The target is a WXG100 family protein from Actinomycetes, a substrate of type VII secretion. Its site is a helical surface with charged, polar and hydrophobic side chains, and the binder is a nanobody. All structures and binding effects here come from computation, not measurement.

Target sequence: MAINGMQQSEESATRNGVQALEMAFSGITKCRQDVENTKNNLMSHYKGSDGKAFMDLVTAWEEKADVILVNVQDMIETLNQTLSEHGKQQGAAVDSINREYAQSDAVFDALRG

Starting nanobody: QVQLVETGGGLVQPGGSLRLSCTASGFTLRDFYTRWVRQAPGKGLEWLSGIARRSGFITYADSVKGRFTISRDNAKNTLYLQMNSLQPDDTAVYFCAALGLRYDSSSRRRRLKQYWGQGTQVTVSS

Predicted starting complex, target first:
């Protein structure tokens, strides 16, 4: 009884974590695009060494953002795998029970029959 | 050898549709964050849509949401972009890209890998 409540609470927390990470992924993606747009808008106005230094900083930031995006996807996948493993354990037990009921029904029908 | 090859670009009238394809070789697309990015004449890169590794979590830029549909066929190792209701400002070179962290045994670290296609031109004009 307490075990089921604790497992359901852990699954709910994991789903909330997935949702939060998906929102973070979307937010970082939009921020990266805003930075790219700003870079391109300013590039037409700023030349010389100051322009190059700015472009280098923005490029470095975009590379870090890309690493973060991939890591967030890896975290989402890890949490989804955890949810799938819980579902496989419950689904396998349900499938086994359903398979035994189906076999019993088939035997019962044959005996009636 | 790693390669991404885009196809399906061309000339289309306003309001028309195109389907872009991007076939990968030398790696499995499902293992990477895969996305479509475009570059209009005289402008920077614009991210359009992406599909997360394995789970297939999909995101869209607001500018194309509702008009463009990204999909991935893992059996064909191919990424698609269905583009509907095309307008002249959708004219651009469209690139597919794959981004991921792969273990590099020589450095004993996971390193960022990014692969780009050559791009395919889409022109929306009467």
């Amino acid at each position: 009884m307490a075990i089921n409540g604790m497992q359901q609470s852990e699954e709910s927390a994991t789903r909330n974590g997935v949702q939060a990470l998906e929102m973070a992924f979307s937010g970082i993606t939009k921020c990266r695009q805003d930075v790219e747009n700003t870079k391109n808008n300013l590039m037409s106005h700023y030349k010389g060494s100051d322009g190059k230094a700015f472009m280098d900083l923005v490029t470095a930031w975009e590379e870090k953002a890309d690493v973060i995006l991939v890591n967030v996807q890896d975290m989402i996948e890890t949490l989804n795998q955890t949810l799938s493993e819980h579902g496989k354990q419950q689904g396998a037990a349900v499938d086994s029970i359903n398979r035994e009921y189906a076999q019993s029904d088939a035997v019962f029908d044959a005996l009636r029959g | 050898q790693v390669q991404l090859v885009e196809t399906g670009g061309g000339l289309v009238q306003p309001g028309g549709s195109l389907r872009l394809s991007c076939t990968a070789s030398g790696f499995t697309l499902r293992d990477f964050y895969t996305r479509w990015v475009r570059q209009a004449p005289g402008k920077g890169l614009e991210w359009l849509s992406g599909i997360a590794r394995r789970s297939g979590f999909i995101t869209y830029a607001d500018s194309v949401k509702g008009r463009f549909t990204i999909s991935r066929d893992n059996a064909k190792n191919t990424l698609y972009l269905q583009m509907n209701s095309l307008q002249p400002d959708d004219t651009a070179v469209y690139f597919c890209a794959a981004l991921g962290l792969r273990y590099d045994s020589s450095s004993r670290r996971r390193r960022l890998k990014q692969y780009w296609g050559q791009g395919t031109q889409v022109t929306v004009s009467s």

Residues are numbered sequentially along each chain, not by an antibody scheme. Each variant is compared with the baseline, the best design so far.

Would I regret ordering R53N, which replaces a CDR2 arginine salt-bridged to the target's Asp74? Probably; predicted binding gets much worse, and no reliable pose emerges. Asparagine is shorter and neutral, so losing that charge pair is the likely cause.

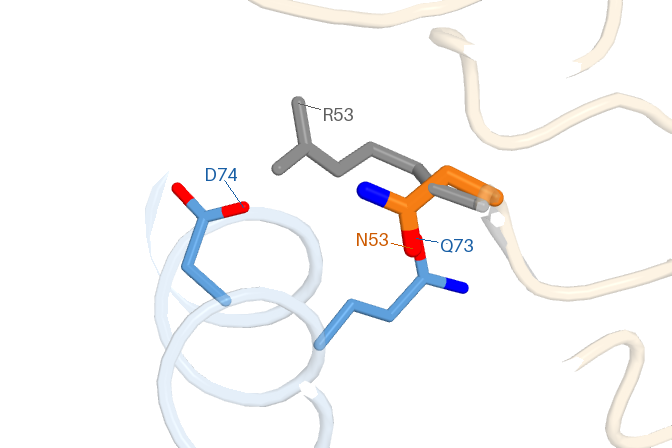
R53N overlaid on the baseline pose by Gln73 and Asp74, with the old side chain gray, the new one orange and target residues blue. Throughout, dashed lines are the polar contacts of just the one model drawn; the discussion ignores those that don't recur across predictions.

What is the binding outcome of R54G+F57L, where Arg54 rests against the target's Glu77, and Phe57 against its Glu22 and Phe25? A large predicted reduction, with the nanobody's placement uncertain. Both CDR2 swaps plausibly remove packing surface, but their effects cannot be separated.

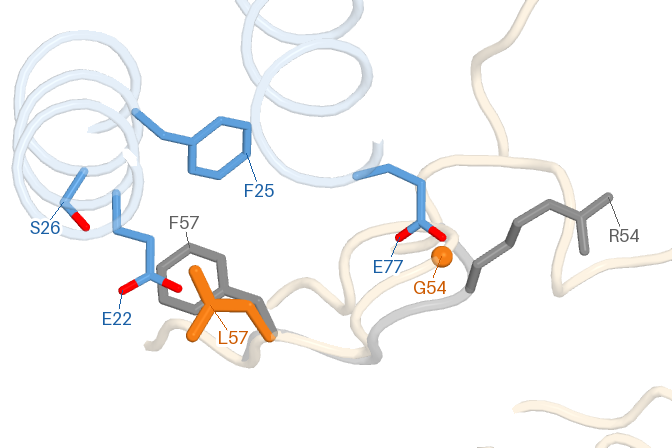
R54G+F57L overlaid on the baseline pose, with target Glu22, Phe25, Ser26 and Glu77.

Does F57R+T59M leave binding unchanged, given that both old residues touch the target's Phe25 and Phe57 also meets its Glu22? No, predicted binding drops sharply, and no convincing complex forms. Arginine may be a poor substitute for an aromatic ring here, though methionine could share the blame.

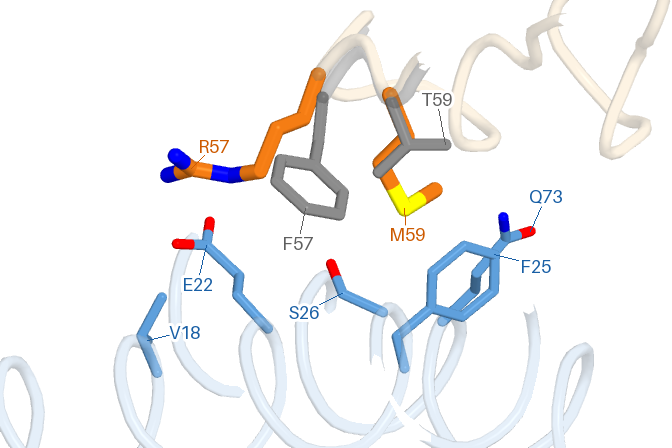
F57R+T59M overlaid on the baseline pose, with target Val18, Glu22, Phe25, Ser26 and Gln73.

Is R35K, at a CDR1 position with no consistent target contact, expected to increase affinity? Yes, an increase is expected, and this becomes the baseline. The pose shifts, and the binder's Leu101 gains packing against the target's Val67. Lys35 itself lies near the target's Arg32, a like-charge pairing that cannot explain the gain, so the smaller side chain may help indirectly by letting the nanobody settle differently.

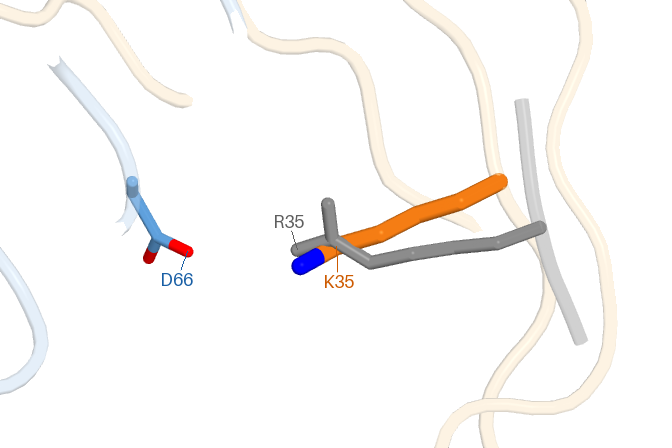
R35K, with target Asp66.

Is F57N something I'd regret ordering, with Phe57 now lying against the target's Glu22 and Ile76? Probably; modelled binding is far weaker, with no dependable pose. This lone swap suggests that a small polar amide cannot replace the ring's broad nonpolar surface.

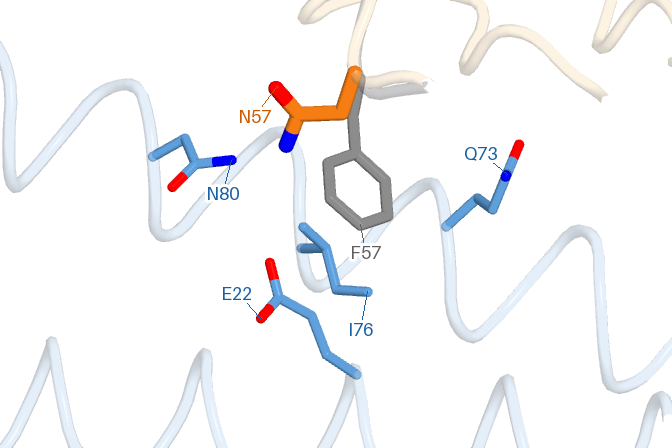
F57N overlaid on the baseline pose, with target Glu22, Gln73, Ile76 and Asn80.

What happens to binding with L101S, at a CDR3 leucine that covers the target's Val67 and Val70? A large reduction is predicted, and the binding geometry is unresolved. Serine is probably too small and polar to bury those valines.

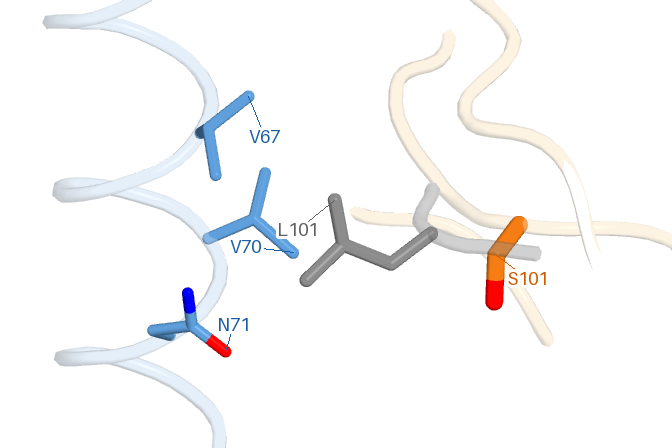
L101S overlaid on the baseline pose, with target Val67, Val70 and Asn71.

Does L101F, replacing the same leucine on the same valines, leave binding unchanged? No, computed binding falls steeply, again without a trustworthy pose. Hydrophobicity alone seems insufficient: with serine and phenylalanine both faring badly, the patch probably needs something of leucine's size and shape.

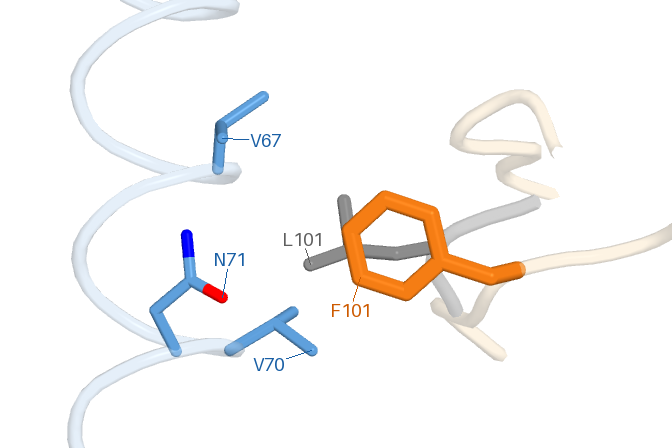
L101F overlaid on the baseline pose, with target Val67, Val70 and Asn71.

Should T59E, at a CDR2 threonine touching the target's Phe25, be expected to raise affinity? No; a large decrease is expected, and the nanobody cannot be placed reliably. A carboxylate likely pays to shed water beside an aromatic ring, and the target's nearby Glu22 may repel it.

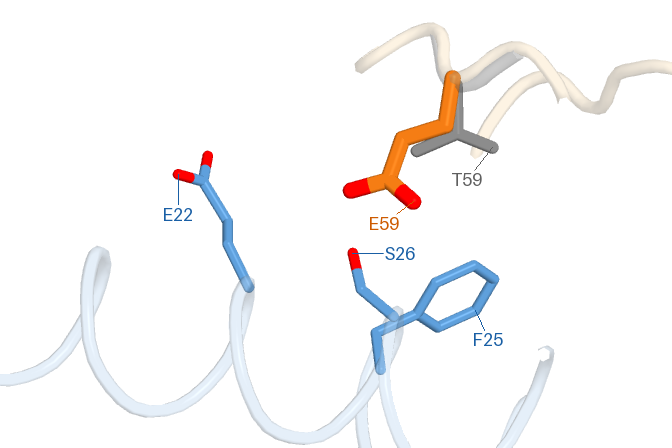
T59E overlaid on the baseline pose, with target Glu22, Phe25 and Ser26.

Would I regret ordering F32Y+T34M, which changes CDR1 residues that have no regular contact with the target? No, predicted binding improves greatly, and both swaps join R35K in the baseline. Neither new residue makes steady contact either. Elsewhere, the binder's Ala52 and Phe57 gain packing on the target's Glu77 and Phe25 respectively, and its Gly56 gains a backbone hydrogen bond to Glu77. The binder's Ser55 stops packing on Glu77, and its Leu45 loses a backbone hydrogen bond to the target's Glu36. The pair may reposition CDR2 from within the nanobody, but neither swap can be credited alone.

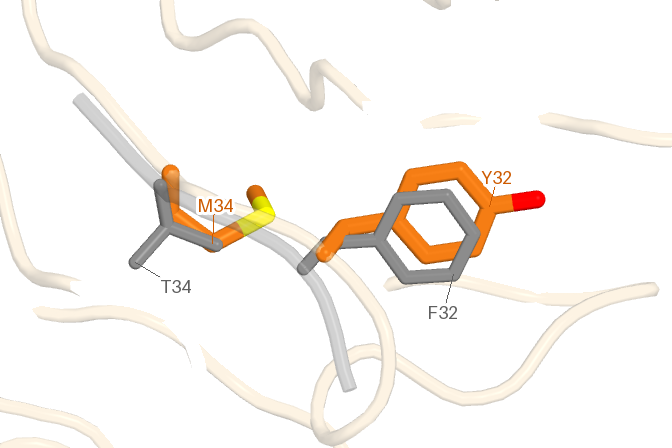
F32Y+T34M, with no target residue close enough to draw.

What is the binding outcome of L112V, which shortens a CDR3 leucine resting on the target's Val67? A large predicted reduction. Val112 still touches Val67 and adds the target's Asp66, to which the binder's Gln114 now hydrogen-bonds, while its Ser55 loses a backbone hydrogen bond to the target's Glu77. The contacts do not readily explain so large a loss; leucine's reach may help seat the whole interface.

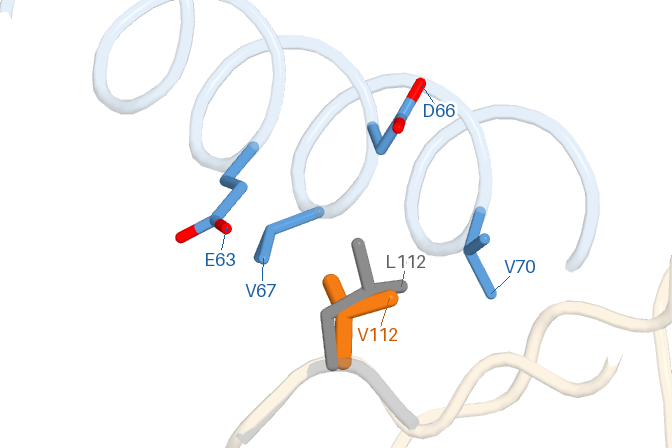
L112V, with target Glu63, Asp66, Val67 and Val70.

Does R54K leave binding unchanged, when Arg54 holds the target's Glu77 through packing, a backbone hydrogen bond and a salt bridge? Yes, predicted binding is about the same, and the baseline keeps arginine. Lys54 retains the packing and backbone bond without the salt bridge, suggesting that the bridge adds little, at least while a positive charge remains.

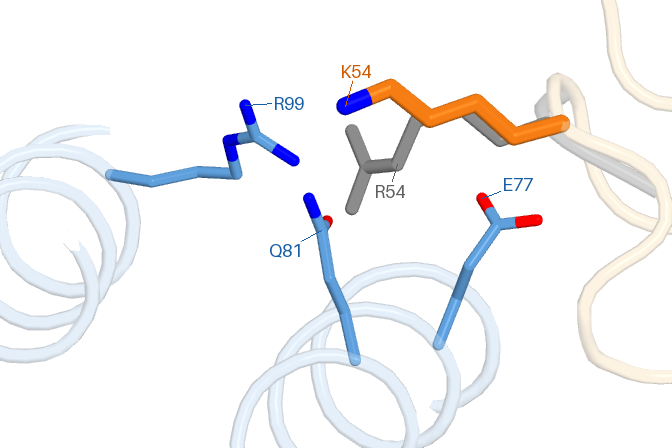
R54K, with the old binder overlaid on the new pose and target Glu77, Gln81 and Arg99.

Is R111A, at a CDR3 arginine with no lasting hold on the target, expected to increase affinity? No; no meaningful change is expected, and the swap is not kept. Alanine makes no steady contact either, so this side chain probably contributes little to the interface.

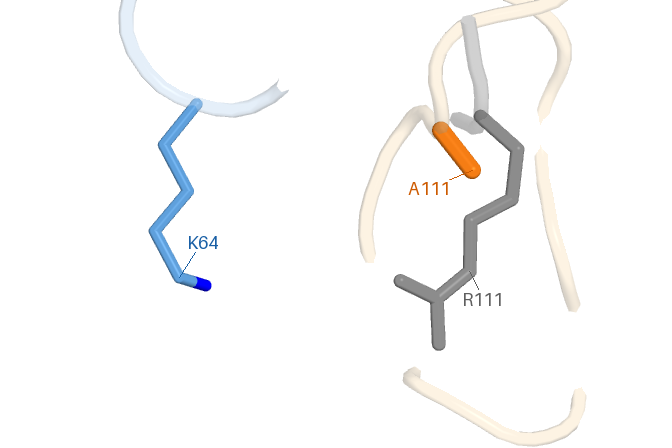
R111A, with target Lys64.

Is A52Y something I'd regret ordering, given that this CDR2 alanine sits against the target's Glu77? Probably; modelled binding gets worse. Tyr52 packs against the target's Gln73 and Glu77 and hydrogen-bonds to its Asp95, but in a different pose. The ring is likely too bulky for the previous arrangement, and its new contacts apparently do not compensate.

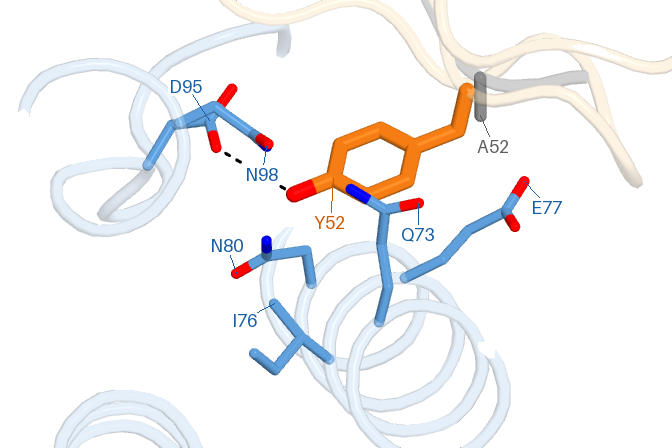
A52Y, with the old binder overlaid on the new pose and target Gln73, Ile76, Glu77, Asn80, Asp95 and Asn98.

What does L112K do to binding, putting a charge where leucine meets the target's Val67? It brings a large predicted reduction. Lys112 leaves Val67, packs against the target's Glu63 and forms salt bridges with its Glu63 and Asp66. In CDR2, Ala52 gains contact with the target's Gln73, but Arg54's salt bridge and Gly56's backbone hydrogen bond to its Glu77 disappear. Charge pairs seem a poor trade for leucine's nonpolar fit.

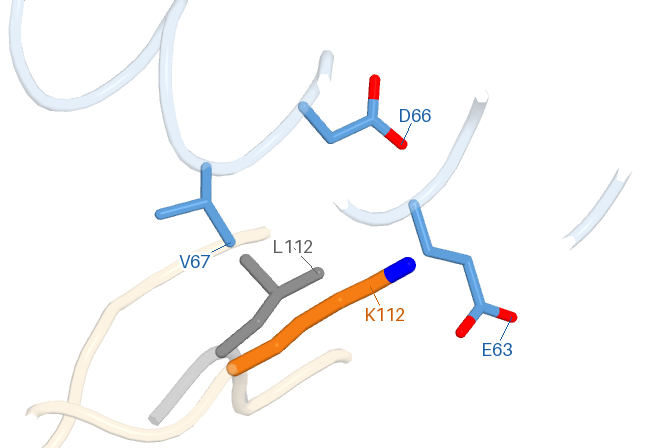
L112K, with the old binder overlaid on the new pose and target Glu63, Asp66 and Val67.

Does binding stay the same with R54T+T59V, where Arg54 engages the target's Glu77 and Thr59 touches its Phe25? No, computed binding goes down. Thr54 keeps the packing and backbone bond, with a hydrogen bond replacing the salt bridge, and Val59 still meets Phe25. The binder's Ser55 and Gly56 lose their backbone hydrogen bonds to Glu77, which may explain the decline, though neither swap is isolated.

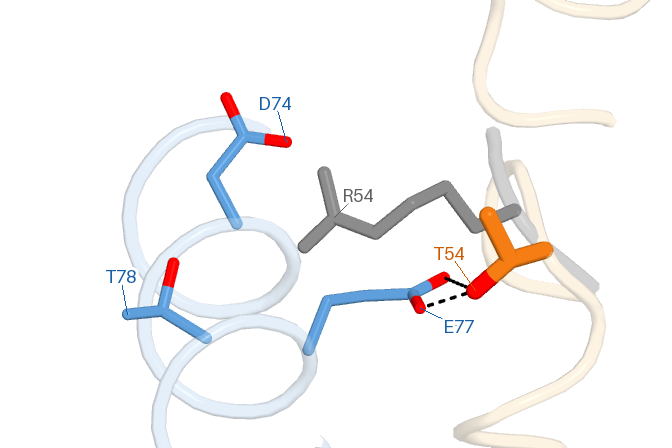
R54T, with target Asp74, Glu77 and Thr78.

Is A52S, which adds a hydroxyl to the alanine touching the target's Glu77, expected to increase affinity? Yes, an increase is expected, and the swap enters the baseline. Ser52 keeps the packing and hydrogen-bonds to Glu77, while the binder's Arg53 gains a backbone hydrogen bond to the same residue. Serine likely works by supplying a donor with very little extra bulk.

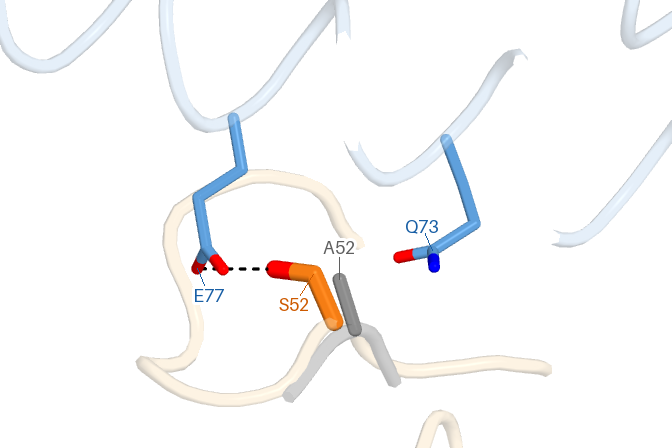
A52S, with target Gln73 and Glu77.

Would I regret ordering F57V, now that Phe57 spans the target's Glu22, Phe25, Gln73 and Ile76? Probably; predicted binding is much worse. Val57 touches the target's Gln73, Ile76 and Glu77 but misses Glu22 and Phe25. The binder's Ser52 loses its packing on Glu77, and its Gly56 a backbone hydrogen bond to the target's Asn80, although the binder's Tyr33 and Leu45 gain contacts. Valine appears too short to bridge the patch.

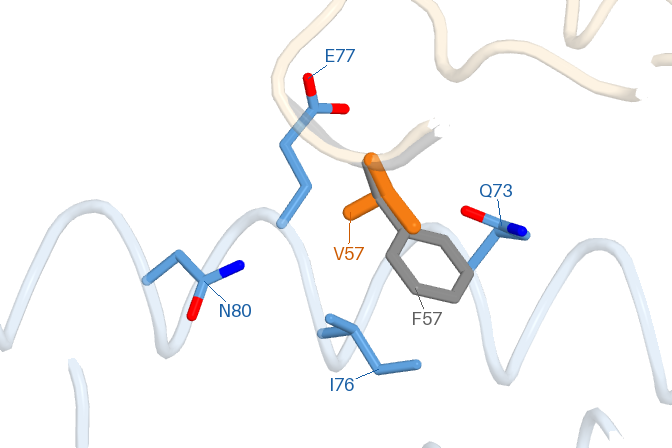
F57V, with the old binder overlaid on the new pose and target Gln73, Ile76, Glu77 and Asn80.

What is the binding outcome of S52I+G56H, where Ser52 hydrogen-bonds to the target's Glu77 and Gly56 makes backbone bonds to its Glu77 and Asn80? A predicted reduction. Ile52 instead packs against the target's Phe25, Gln73 and Ile76, and His56 finds no stable partner. The binder's Arg53 and Arg54 lose their backbone bonds to Glu77, though Arg53 gains a salt bridge to it and contacts with Gln73. Extra bulk at either position may disturb the loop's fit.

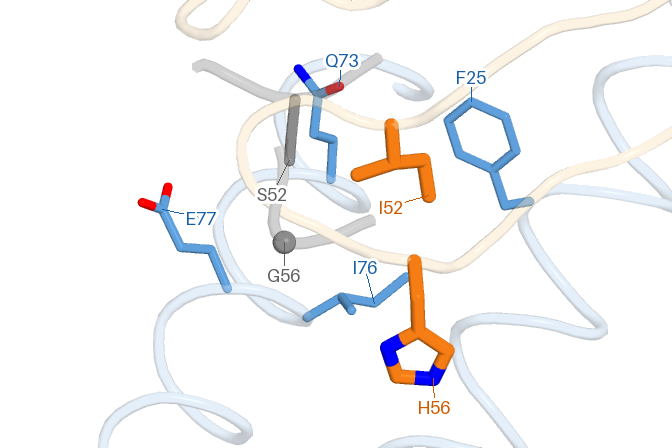
S52I+G56H, with target Phe25, Gln73, Ile76 and Glu77.

Does R53H+Q114Y leave binding unchanged, when Arg53 has a salt bridge to the target's Asp74 and a backbone bond to its Glu77, and CDR3's Gln114 only grazes its Glu63 and Asp66? No, modelled binding goes down. His53 keeps the backbone bond and adds packing and a hydrogen bond with Glu77, while Tyr114 rests on Asp66. The missing Asp74 salt bridge is a plausible cause, consistent with R53N, but Q114Y may also contribute.

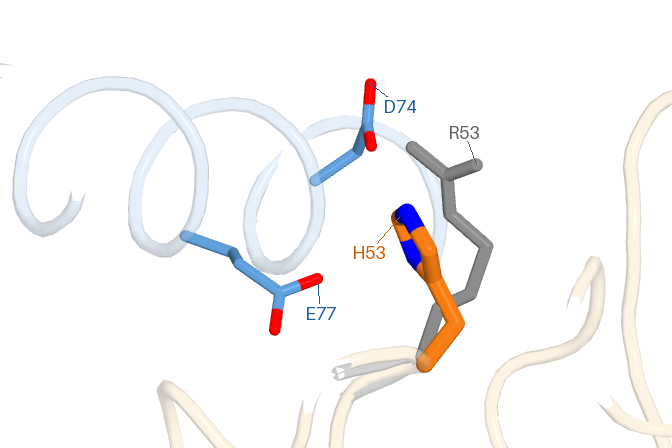
R53H, with target Asp74 and Glu77.

Which design comes out best overall? The one carrying F32Y+T34M+R35K+A52S, which is predicted to bind far better than the start and has a confidently modelled interface.

Its sequence: QVQLVETGGGLVQPGGSLRLSCTASGFTLRDYYMKWVRQAPGKGLEWLSGISRRSGFITYADSVKGRFTISRDNAKNTLYLQMNSLQPDDTAVYFCAALGLRYDSSSRRRRLKQYWGQGTQVTVSS

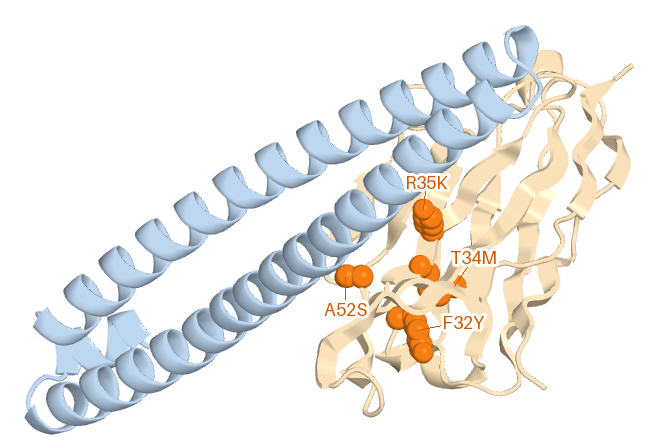
The whole final complex, with the target pale blue, the binder pale orange and side chains that differ from the start as orange spheres.

What does this target want from a binder? The predictions favor a CDR2 that surrounds the target's Glu77 with hydrogen bonds, using a small donor at binder position 52 and backbone bonds from Arg53 through Gly56. They favor arginine at 53 to pair with the target's Asp74, while 54 accepts arginine or lysine.

They also favor closely fitted nonpolar contacts. The binder's aromatic Phe57 spans the target's Phe25 and Ile76, with its uncharged Thr59 alongside, and its Leu101 and Leu112 cover the target's Val67 and Val70 patch. The binder's Tyr33, Leu45, Trp47 and Leu99 also make contact but are untested. In CDR1, Lys35 and the Tyr32 and Met34 pair appear to help indirectly.

The predictions argue against bulk at binder position 52, giving up arginine at 53 or the ring at 57, an acid at 59, and smaller, bulkier or charged replacements for the leucines at 101 and 112. An added salt bridge or hydrogen bond is not expected to pay if it disturbs that packing or the loop around the target's Glu77.